# Two Helices on a Helical Surface: A Minibinder Against an IgA-Specific Serine Endopeptidase Autotransporter

The target is the IgA-specific serine endopeptidase autotransporter from Mycobacteroides; the sequence shown may be one domain of it. The binder is a 77-residue minibinder. Every structure and every verdict here is computed; none has been measured.

Target sequence: MQRERERQIAEAERRRWAGSGWQVSPAAAERREAQSVARLERERRRQEREQTLAARKEQARAEREQRRLQQQQEAIECRRRQVAREAKRQRDYRQALAGGDYAWLLADQRQATQQVRNQMAAVQRQARPEALAELRWRQAQEIHQITEKHHAELVARAQDSWDPDK

Starting binder sequence: SKEEAFAILEPLIYILQEMYENGDFDPDLAREIAEEMIKDLSPEEQAKVMEIFEAIAAAYEEAAEADADDDDDDDDD

The two are predicted to dock like this:
């Protein structure tokens, strides 16, 4: 008897809910809420993964830019050192020429011609075989110009030593 | 004359440079060439040319000795 009464109550409740086109049972409402919470949780986790990935991309961009700026700074410092070395060499050359230091002047000529050979060797290692004759000719011409300039200046300095009192 | 001395001095220095560049720098030969080239100058002019020549030749000899020392270092491997 008690089981039949409970059935009648449940049917009465179902009829009340069935008569409403907009109402859902308490069990169906609970399932819908659980699905909505689960959907929101999946969306939150997706957003967290997207934010983590975006942060890693931004960090990678910043690291690449920092390396690029560091390489640029190193190149600037290298060029500044080159300019300073050349400026010192020019001052030392004028001092040696004024003092008639022929040994220093010849050492400077050796260094200048060797620098041309070293620079052209690097270029020639990467050149096509058909270009090598032209590159060697340019090397010889540059060395000749350096040698002729040093010769002319050395001769002029030697002639100036003829009358030191003037 | 000074102009004759200068006309001799320039090719003398060129000879020193050529001997050095060829790797056959010979200071005794260079001196013999210099003495022959200056023989028509006055004794005073000869002395001045030889003084300048000896200073420059000494510089070339020093450079030639430096090149020889660099070559010897390559054999120590």
């Amino acid at each position: 008897m008690q089981r039949e009464r409970e059935r009648q109550i449940a049917e009465a409740e179902r009829r009340r809910w069935a008569g409403s086109g907009w109402q859902v049972s308490p069990a169906a409402a609970e399932r819908r809420e659980a699905q909505s919470v689960a959907r929101l949780e999946r969306e939150r986790r997706r957003q967290e993964r997207e934010q983590t990935l975006a942060a890693r991309k931004e960090q990678a961009r910043a690291e690449r830019e920092q390396r690029r700026l560091q390489q640029q700074q190193e190149a600037i410092e290298c060029r500044r050192r080159q300019v300073a070395r050349e400026a010192k060499r020019q001052r030392d050359y004028r001092q040696a020429l004024a003092g008639g230091d022929y040994a220093w002047l010849l050492a400077d000529q050796r260094q200048a011609t060797q620098q041309v050979r070293n620079q052209m060797a690097a270029v020639q290692r990467q050149a096509r075989p058909e270009a090598l004759a032209e590159l060697r000719w340019r090397q010889a011409q540059e060395i000749h110009q350096i040698t002729e300039k040093h010769h002319a200046e050395l001769v002029a300095r030697a002639q100036d030593s003829w009358d030191p009192d003037k | 004359s000074k102009e004759e001395a200068f006309a001799i001095l320039e090719p003398l220095i060129y000879i020193l440079q050529e001997m050095y560049e060829n790797g056959d720098f010979d200071p005794d030969l260079a001196r013999e060439i210099a003495e022959e080239m200056i023989k028509d100058l006055s004794p005073e002019e000869q002395a001045k040319v030889m003084e300048i020549f000896e200073a420059i030749a000494a510089a070339y000899e020093e450079a030639a000795e430096a090149d020889a020392d660099d070559d010897d270092d390559d054999d120590d491997d």

## The site

The target offers a mostly helical surface. One part runs from Y102 to R110, with A103, L106 and Q109 between them. The other runs from T147 to W162, through H151, L154, V155, A158, Q159 and S161, and ends in a loop holding D163 and K166. The surface is mixed: aromatic at Y102 and W162, greasy at L106, L154 and V155, and positively charged at R110.

The binder meets it with its first and third helices. In the starting model, binder residues K2, A5, F6, E45, K48 and V49 gather around W162. L9, I13, I52 and I56 cover the greasy middle. Y20, Y60, D67 and D70 lie toward L106 and R110. This starting design is the first baseline.

## Trial 1: Y20->D + Y60->F

The Y20->D + Y60->F form of the binder is predicted to grip the target about as tightly as the baseline, which stays in place. On the first helix, Y20 hydrogen-bonds to the target's R110 and packs against it; D20 forms a salt bridge with R110 instead. On the third helix, F60 rests on L106 just as Y60 does. The new salt bridge comes as binder residue D70 loses its own to R110, so the likely reading is one charge pairing exchanged for another.

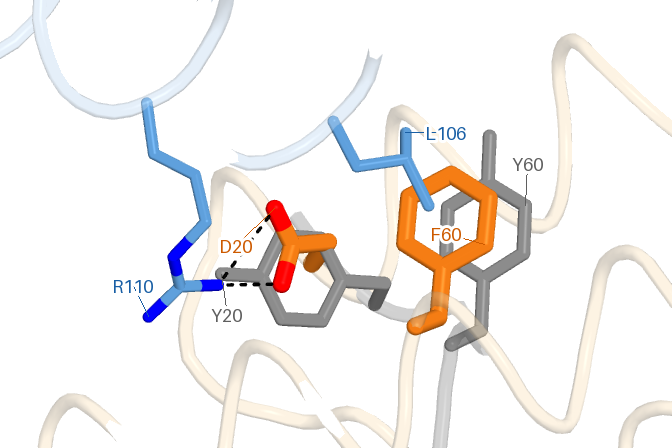
Y20->D + Y60->F near target residues L106 and R110, with the old side chains gray, the new ones orange and the target's residues blue. Throughout, dashed lines are the polar contacts of just the one model drawn; some don't hold up in repeat predictions, and the text doesn't count them.

## Trial 2: L9->P + Y14->G

Variant L9->P + Y14->G is annotated as strongly affinity-lowering, a prediction that leaves the baseline unchanged. Both positions are on the first helix, where L9 packs against the target's A158 and Y14 against H151. With the pair changed, the model finds no reliable placement for the binder, so no new contacts can be read. Proline and glycine both disfavor helices, and a disturbed first helix is a plausible cause. The trial cannot divide the blame between them.

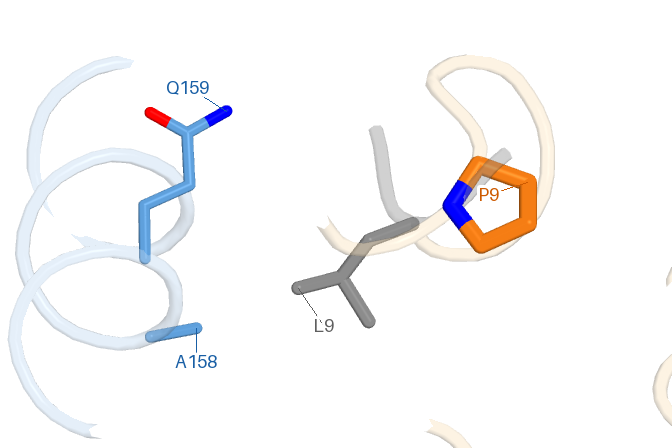
L9->P, with the variant laid onto the earlier design's pose, near target residues A158 and Q159.

## Trial 3: N22->G + D69->E

Consider N22->G + D69->E. Relative to the baseline, the predicted affinity of this binder for the target is neither raised nor lowered to any clear degree, and the baseline is kept. N22, on the first helix, and D69, on the third, have no steady contact with the target, and neither do their replacements. The one recorded change is at a neighbor: the binder's Y20 no longer packs on R110. With both mutations away from the contact surface, a level result is unsurprising.

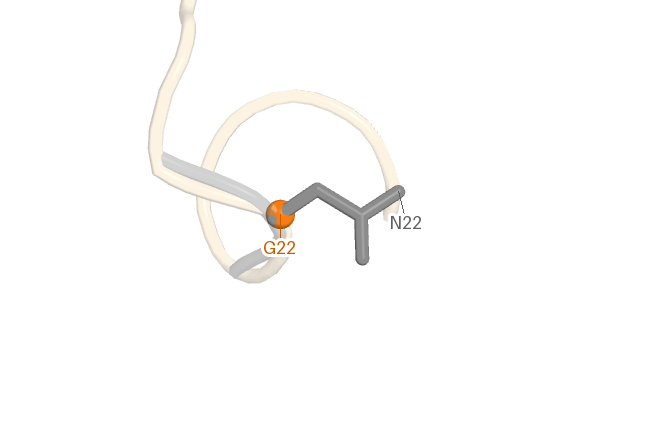
N22->G, with no target residue close enough to be drawn.

## Trial 4: F6->M + Q17->F

Where F6->M + Q17->F is made, this binder's predicted affinity climbs, and both mutations are carried forward into a new baseline. On the first helix, F6 packs on the target's Q159 and W162, while M6 keeps only Q159. Further along, Q17 packs on T147 and hydrogen-bonds to H151; F17 packs on both. Elsewhere L9 gains contact with Q159, E21 a hydrogen bond to Q109 and A63 contact with L106, while Y20 loses its hydrogen bond to R110. An aromatic ring facing H151 may suit this spot better than an amide, but the two mutations were not tested apart.

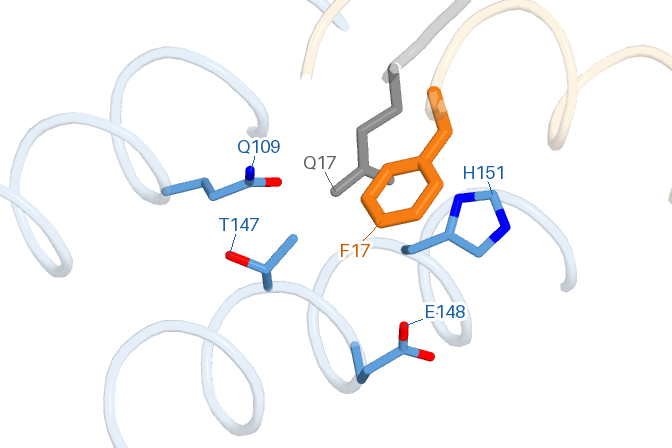
Q17->F near target residues Q109, T147, E148 and H151.

## Trial 5: E45->D + V49->N

With E45->D + V49->N, the binder is predicted to bind the target more tightly, and it becomes the baseline with both mutations retained. Both positions sit on the third helix, facing the target's W162. In the previous baseline E45 makes only marginal contact with that tryptophan; D45 packs against it. V49 packs on W162, whereas N49 hydrogen-bonds to it. Tryptophan has a polar N–H as well as a broad greasy face, so a polar partner here is reasonable. Which mutation matters more is unresolved.

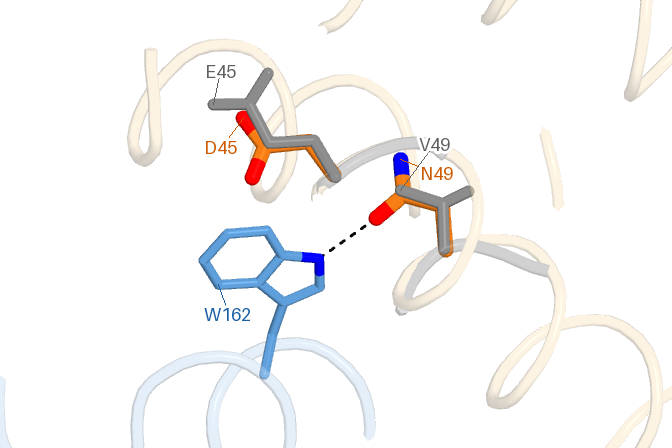
V49->N + E45->D near target residue W162.

## Trial 6: E10->A + A66->D

If E10->A + A66->D goes ahead, the baseline is predicted to remain the better binder of the target, and so it is kept. E10, on the first helix, packs on the target's V155; the shorter A10 only grazes V155 and Q159. On the third helix, A66 lies at the edge of contact with R110, and D66 forms a salt bridge with it. N49 also gains packing on W162. The loss of side-chain cover over V155 may outweigh these gains, though the pair does not isolate it.

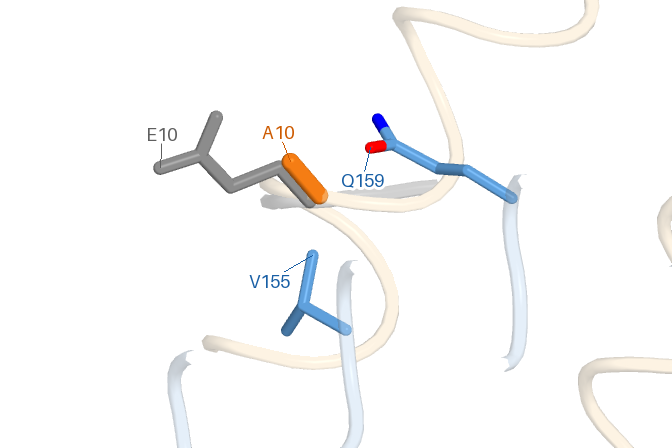
E10->A near target residues V155 and Q159.

## Trial 7: A55->Q + D74->E

The A55->Q + D74->E form of the binder is predicted to grip the target about as tightly as the baseline, which does not change. A55, on the third helix, packs on the target's Y102, and the longer Q55 does the same. D74, near the end of the binder, has no steady contact with the target either before or after its change to glutamate. The preserved contact with Y102 fits the level result: this position seems to have room for a longer, polar side chain.

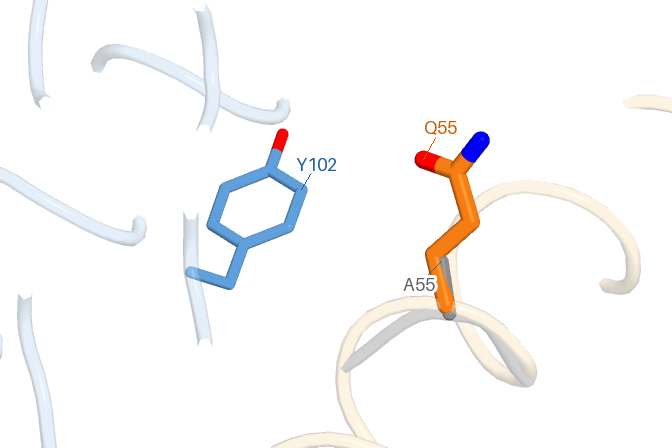
A55->Q near target residue Y102.

## Trial 8: E62->V + A63->V

Variant E62->V + A63->V is annotated as affinity-lowering, again by prediction, and the baseline stands. The two residues are neighbors on the third helix. E62 makes slight contact with the target's A103, which V62 loses. A63 packs on L106; V63 keeps that contact and adds R110. On paper the exchange looks nearly even, and the contacts do not account for the drop.

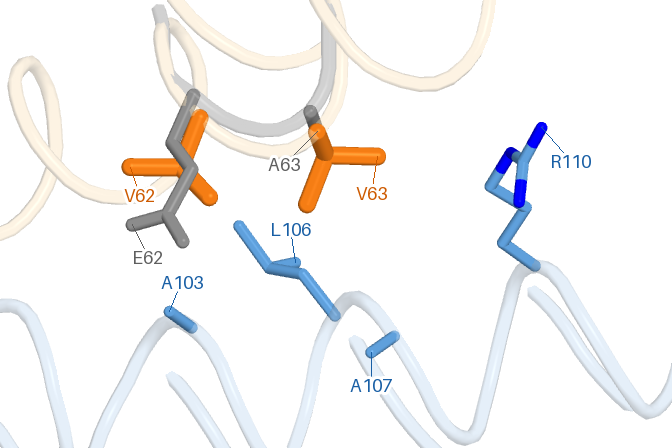
A63->V + E62->V, with the old binder laid onto the new pose, near target residues A103, L106, A107 and R110.

## Trial 9: E10->A + E21->M

Consider E10->A + E21->M. Relative to the baseline, the predicted affinity of this binder for the target is neither raised nor lowered appreciably, so the baseline holds. As in Trial 6, alanine at position 10 exchanges packing on V155 for a light touch on V155 and Q159. At position 21, also on the first helix, E21 hydrogen-bonds to the target's Q109, while M21 packs on T147. The greasy contact from methionine may offset what is lost, so E10->A is not harmful in every setting.

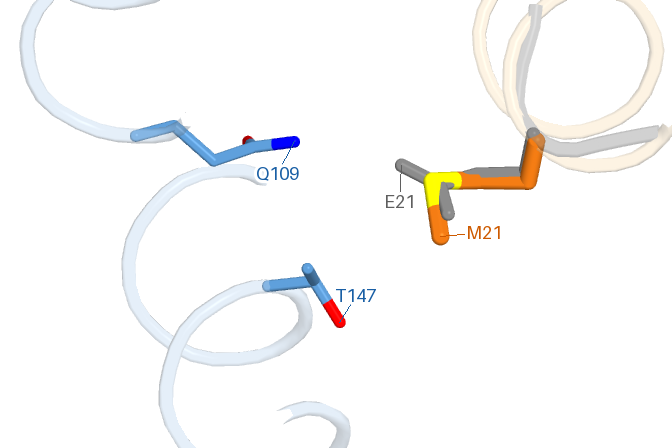
E21->M near target residues Q109 and T147.

## Trial 10: I13->W + I56->V

Where I13->W + I56->V is made, this binder's predicted affinity slips badly, and the baseline is retained. I13, on the first helix, packs on the target's L154 and V155; I56, on the third, packs on Y102 and L154. The two isoleucines therefore share L154. With both changed, no dependable placement emerges. Tryptophan is much larger than isoleucine, and crowding is a fair suspicion, but the loss of bulk at position 56 was tested only alongside it.

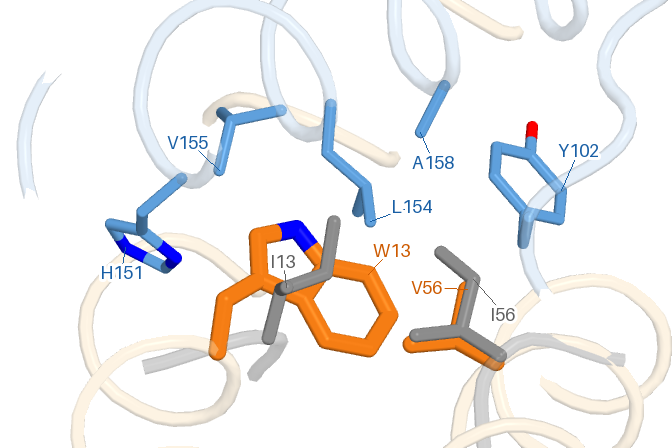
I13->W + I56->V, with the variant laid onto the earlier design's pose, near target residues Y102, H151, L154, V155 and A158.

## Trial 11: E62->N + D67->P

With E62->N + D67->P, the binder is predicted to bind the target less tightly, and the baseline remains. Both mutations are on the third helix. N62 loses the slight contact E62 has with the target's A103. D67 forms a salt bridge with R110, while P67 merely brushes it. The backbone of A63 gains a hydrogen bond to R110, evidently not enough to compensate. Losing a negative charge opposite an arginine is the likeliest cost, with a contribution from position 62 still possible.

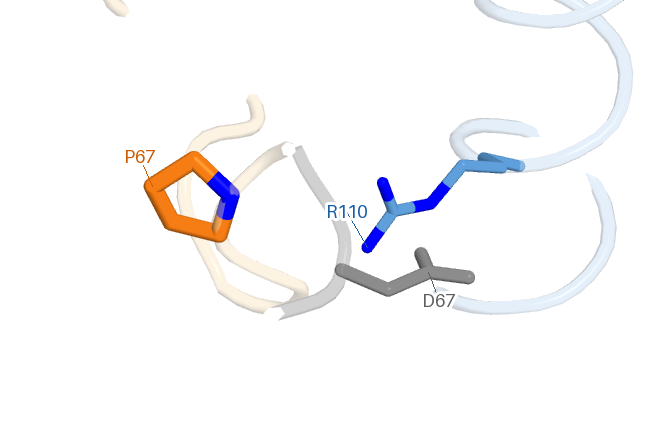
D67->P, with the old binder laid onto the new pose, near target residue R110.

## Trial 12: Y60->R + A66->V

If Y60->R + A66->V goes ahead, the baseline is predicted to be by far the better binder of the target, and it is kept. Y60, on the third helix, packs on the target's L106, while A66 sits at the fringe of R110. The model cannot place the changed binder with any confidence. A positive charge is a poor match for a leucine, which makes Y60->R the natural suspect, although A66->V was not tried separately.

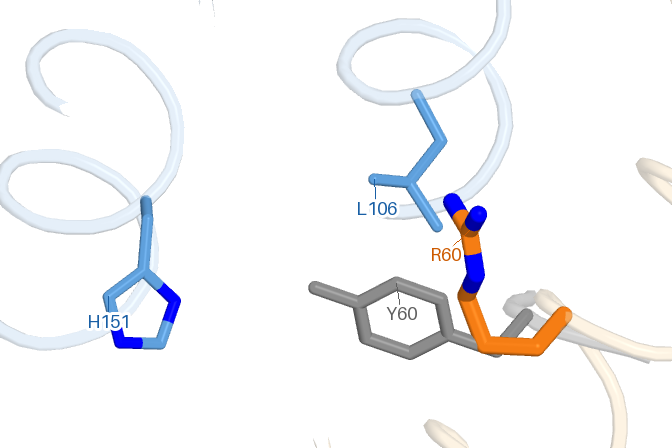
Y60->R, with the variant laid onto the earlier design's pose, near target residues L106 and H151.

## Trial 13: L9->E + A63->I

The L9->E + A63->I form of the binder is predicted to grip the target much less tightly, and the baseline is unchanged. In this baseline L9, on the first helix, packs on the target's Q159 and W162, and A63, on the third, packs on L106. Once both are changed, the predicted arrangement is no longer trustworthy. Glutamate puts a charge where a greasy side chain had met W162, a probable contributor. The bulkier residue at position 63 may also matter.

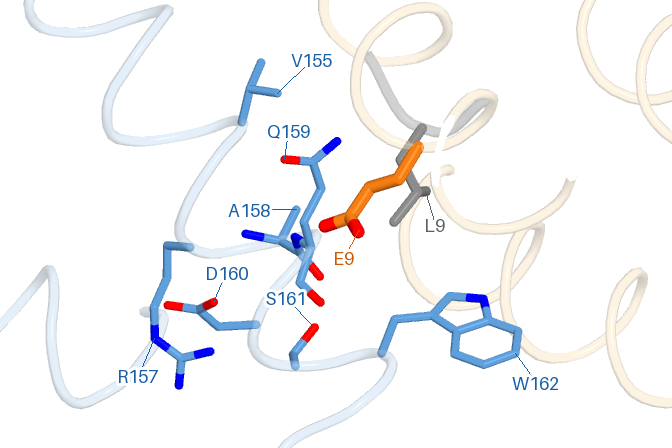
L9->E, with the variant laid onto the earlier design's pose, near target residues V155, R157, A158, Q159, D160, S161 and W162.

## Trial 14: A59->F + Y60->F

Variant A59->F + Y60->F is annotated as strongly affinity-lowering by prediction, and the baseline stays. On the third helix, A59 packs on the target's Y102 and A103, and Y60 on L106. The changed binder has no credible docked position. Y60->F was tolerated in Trial 1, on the starting design and beside another mutation, so suspicion falls on A59->F: a large ring replaces a small methyl group at a close contact.

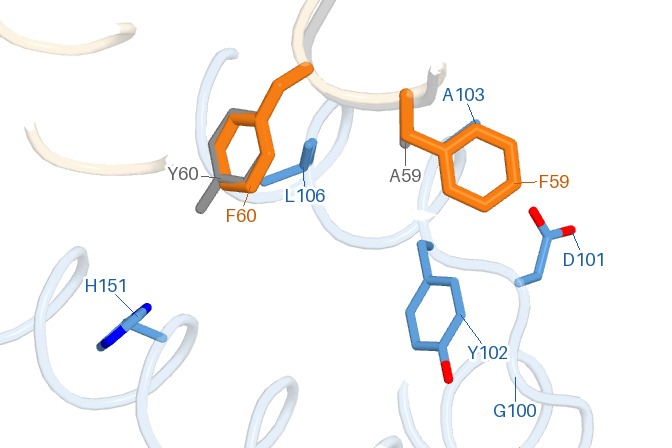
A59->F + Y60->F, with the variant laid onto the earlier design's pose, near target residues G100, D101, Y102, A103, L106 and H151.

## Trial 15: E21->R + E62->R

Consider E21->R + E62->R. Relative to the baseline, the predicted affinity of this binder for the target is neither raised nor lowered by a clear margin, and the baseline is not replaced. E21 hydrogen-bonds to the target's Q109; R21 instead forms a salt bridge with E148. R62 touches A103 as lightly as E62 does. Y14 also gains packing on H151, and F17 on E148. One polar contact appears to stand in for another.

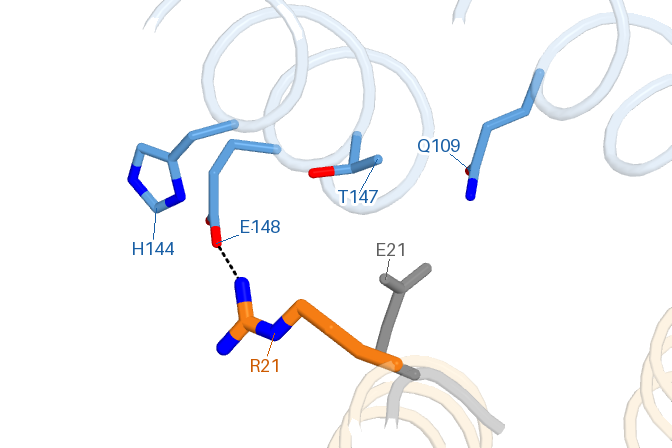
E21->R near target residues Q109, H144, T147 and E148.

## The final design

The best design overall is the baseline set in Trial 5, carrying F6->M + Q17->F + E45->D + V49->N. It is predicted to bind far better than the starting design, and its modelled interface is confident.

Final binder sequence: SKEEAMAILEPLIYILFEMYENGDFDPDLAREIAEEMIKDLSPEDQAKNMEIFEAIAAAYEEAAEADADDDDDDDDD

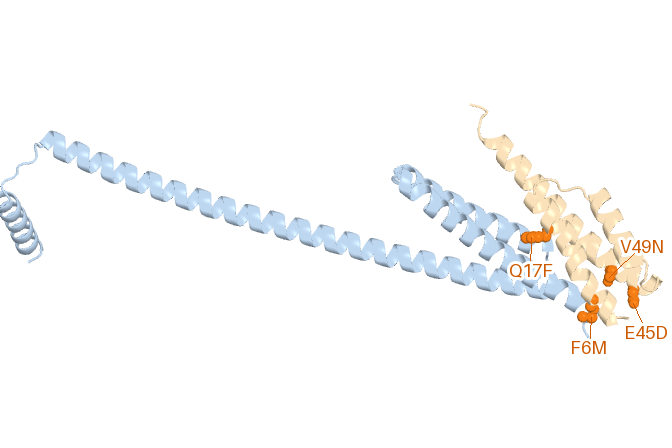
The whole final complex, with the target pale blue, the binder pale orange and the side chains that differ from the start shown as orange spheres.

## What this target wants from a binder

The predictions favor a binder that surrounds W162 with mixed chemistry. In the final model, K2, A5, M6, L9 and I52 pack on it, D45 and K48 do too, and N49 hydrogen-bonds to it. K48 also hydrogen-bonds to its backbone. Position 9 should stay greasy: proline and glutamate each appeared in a pair that failed badly.

The middle of the site favors snug, greasy contacts. I13 and I56 cover L154, and changing both together was costly. Position 59 probably needs a small residue beside Y102 and A103, while position 55 accepts glutamine. Position 60 suits an aromatic ring over L106; arginine there came with a collapse. Alanine at 63 is the safe choice, since valine and isoleucine appeared only in losing pairs.

Toward the other end, phenylalanine at 17 belongs to a favorable pair, resting on T147 and H151. Position 21 is adaptable: glutamate, methionine and arginine all find partners. Opposite R110, the acids D67 and D70 are worth keeping, and proline at 67 is best avoided. Yet an extra acid at 66 did not rescue its pair, so adding charge is no guarantee.

Positions 10 and 62 remain uncertain, since their mutations fared differently with different partners. Positions 22, 69 and 74, which lack steady target contact, appear free to vary at least modestly.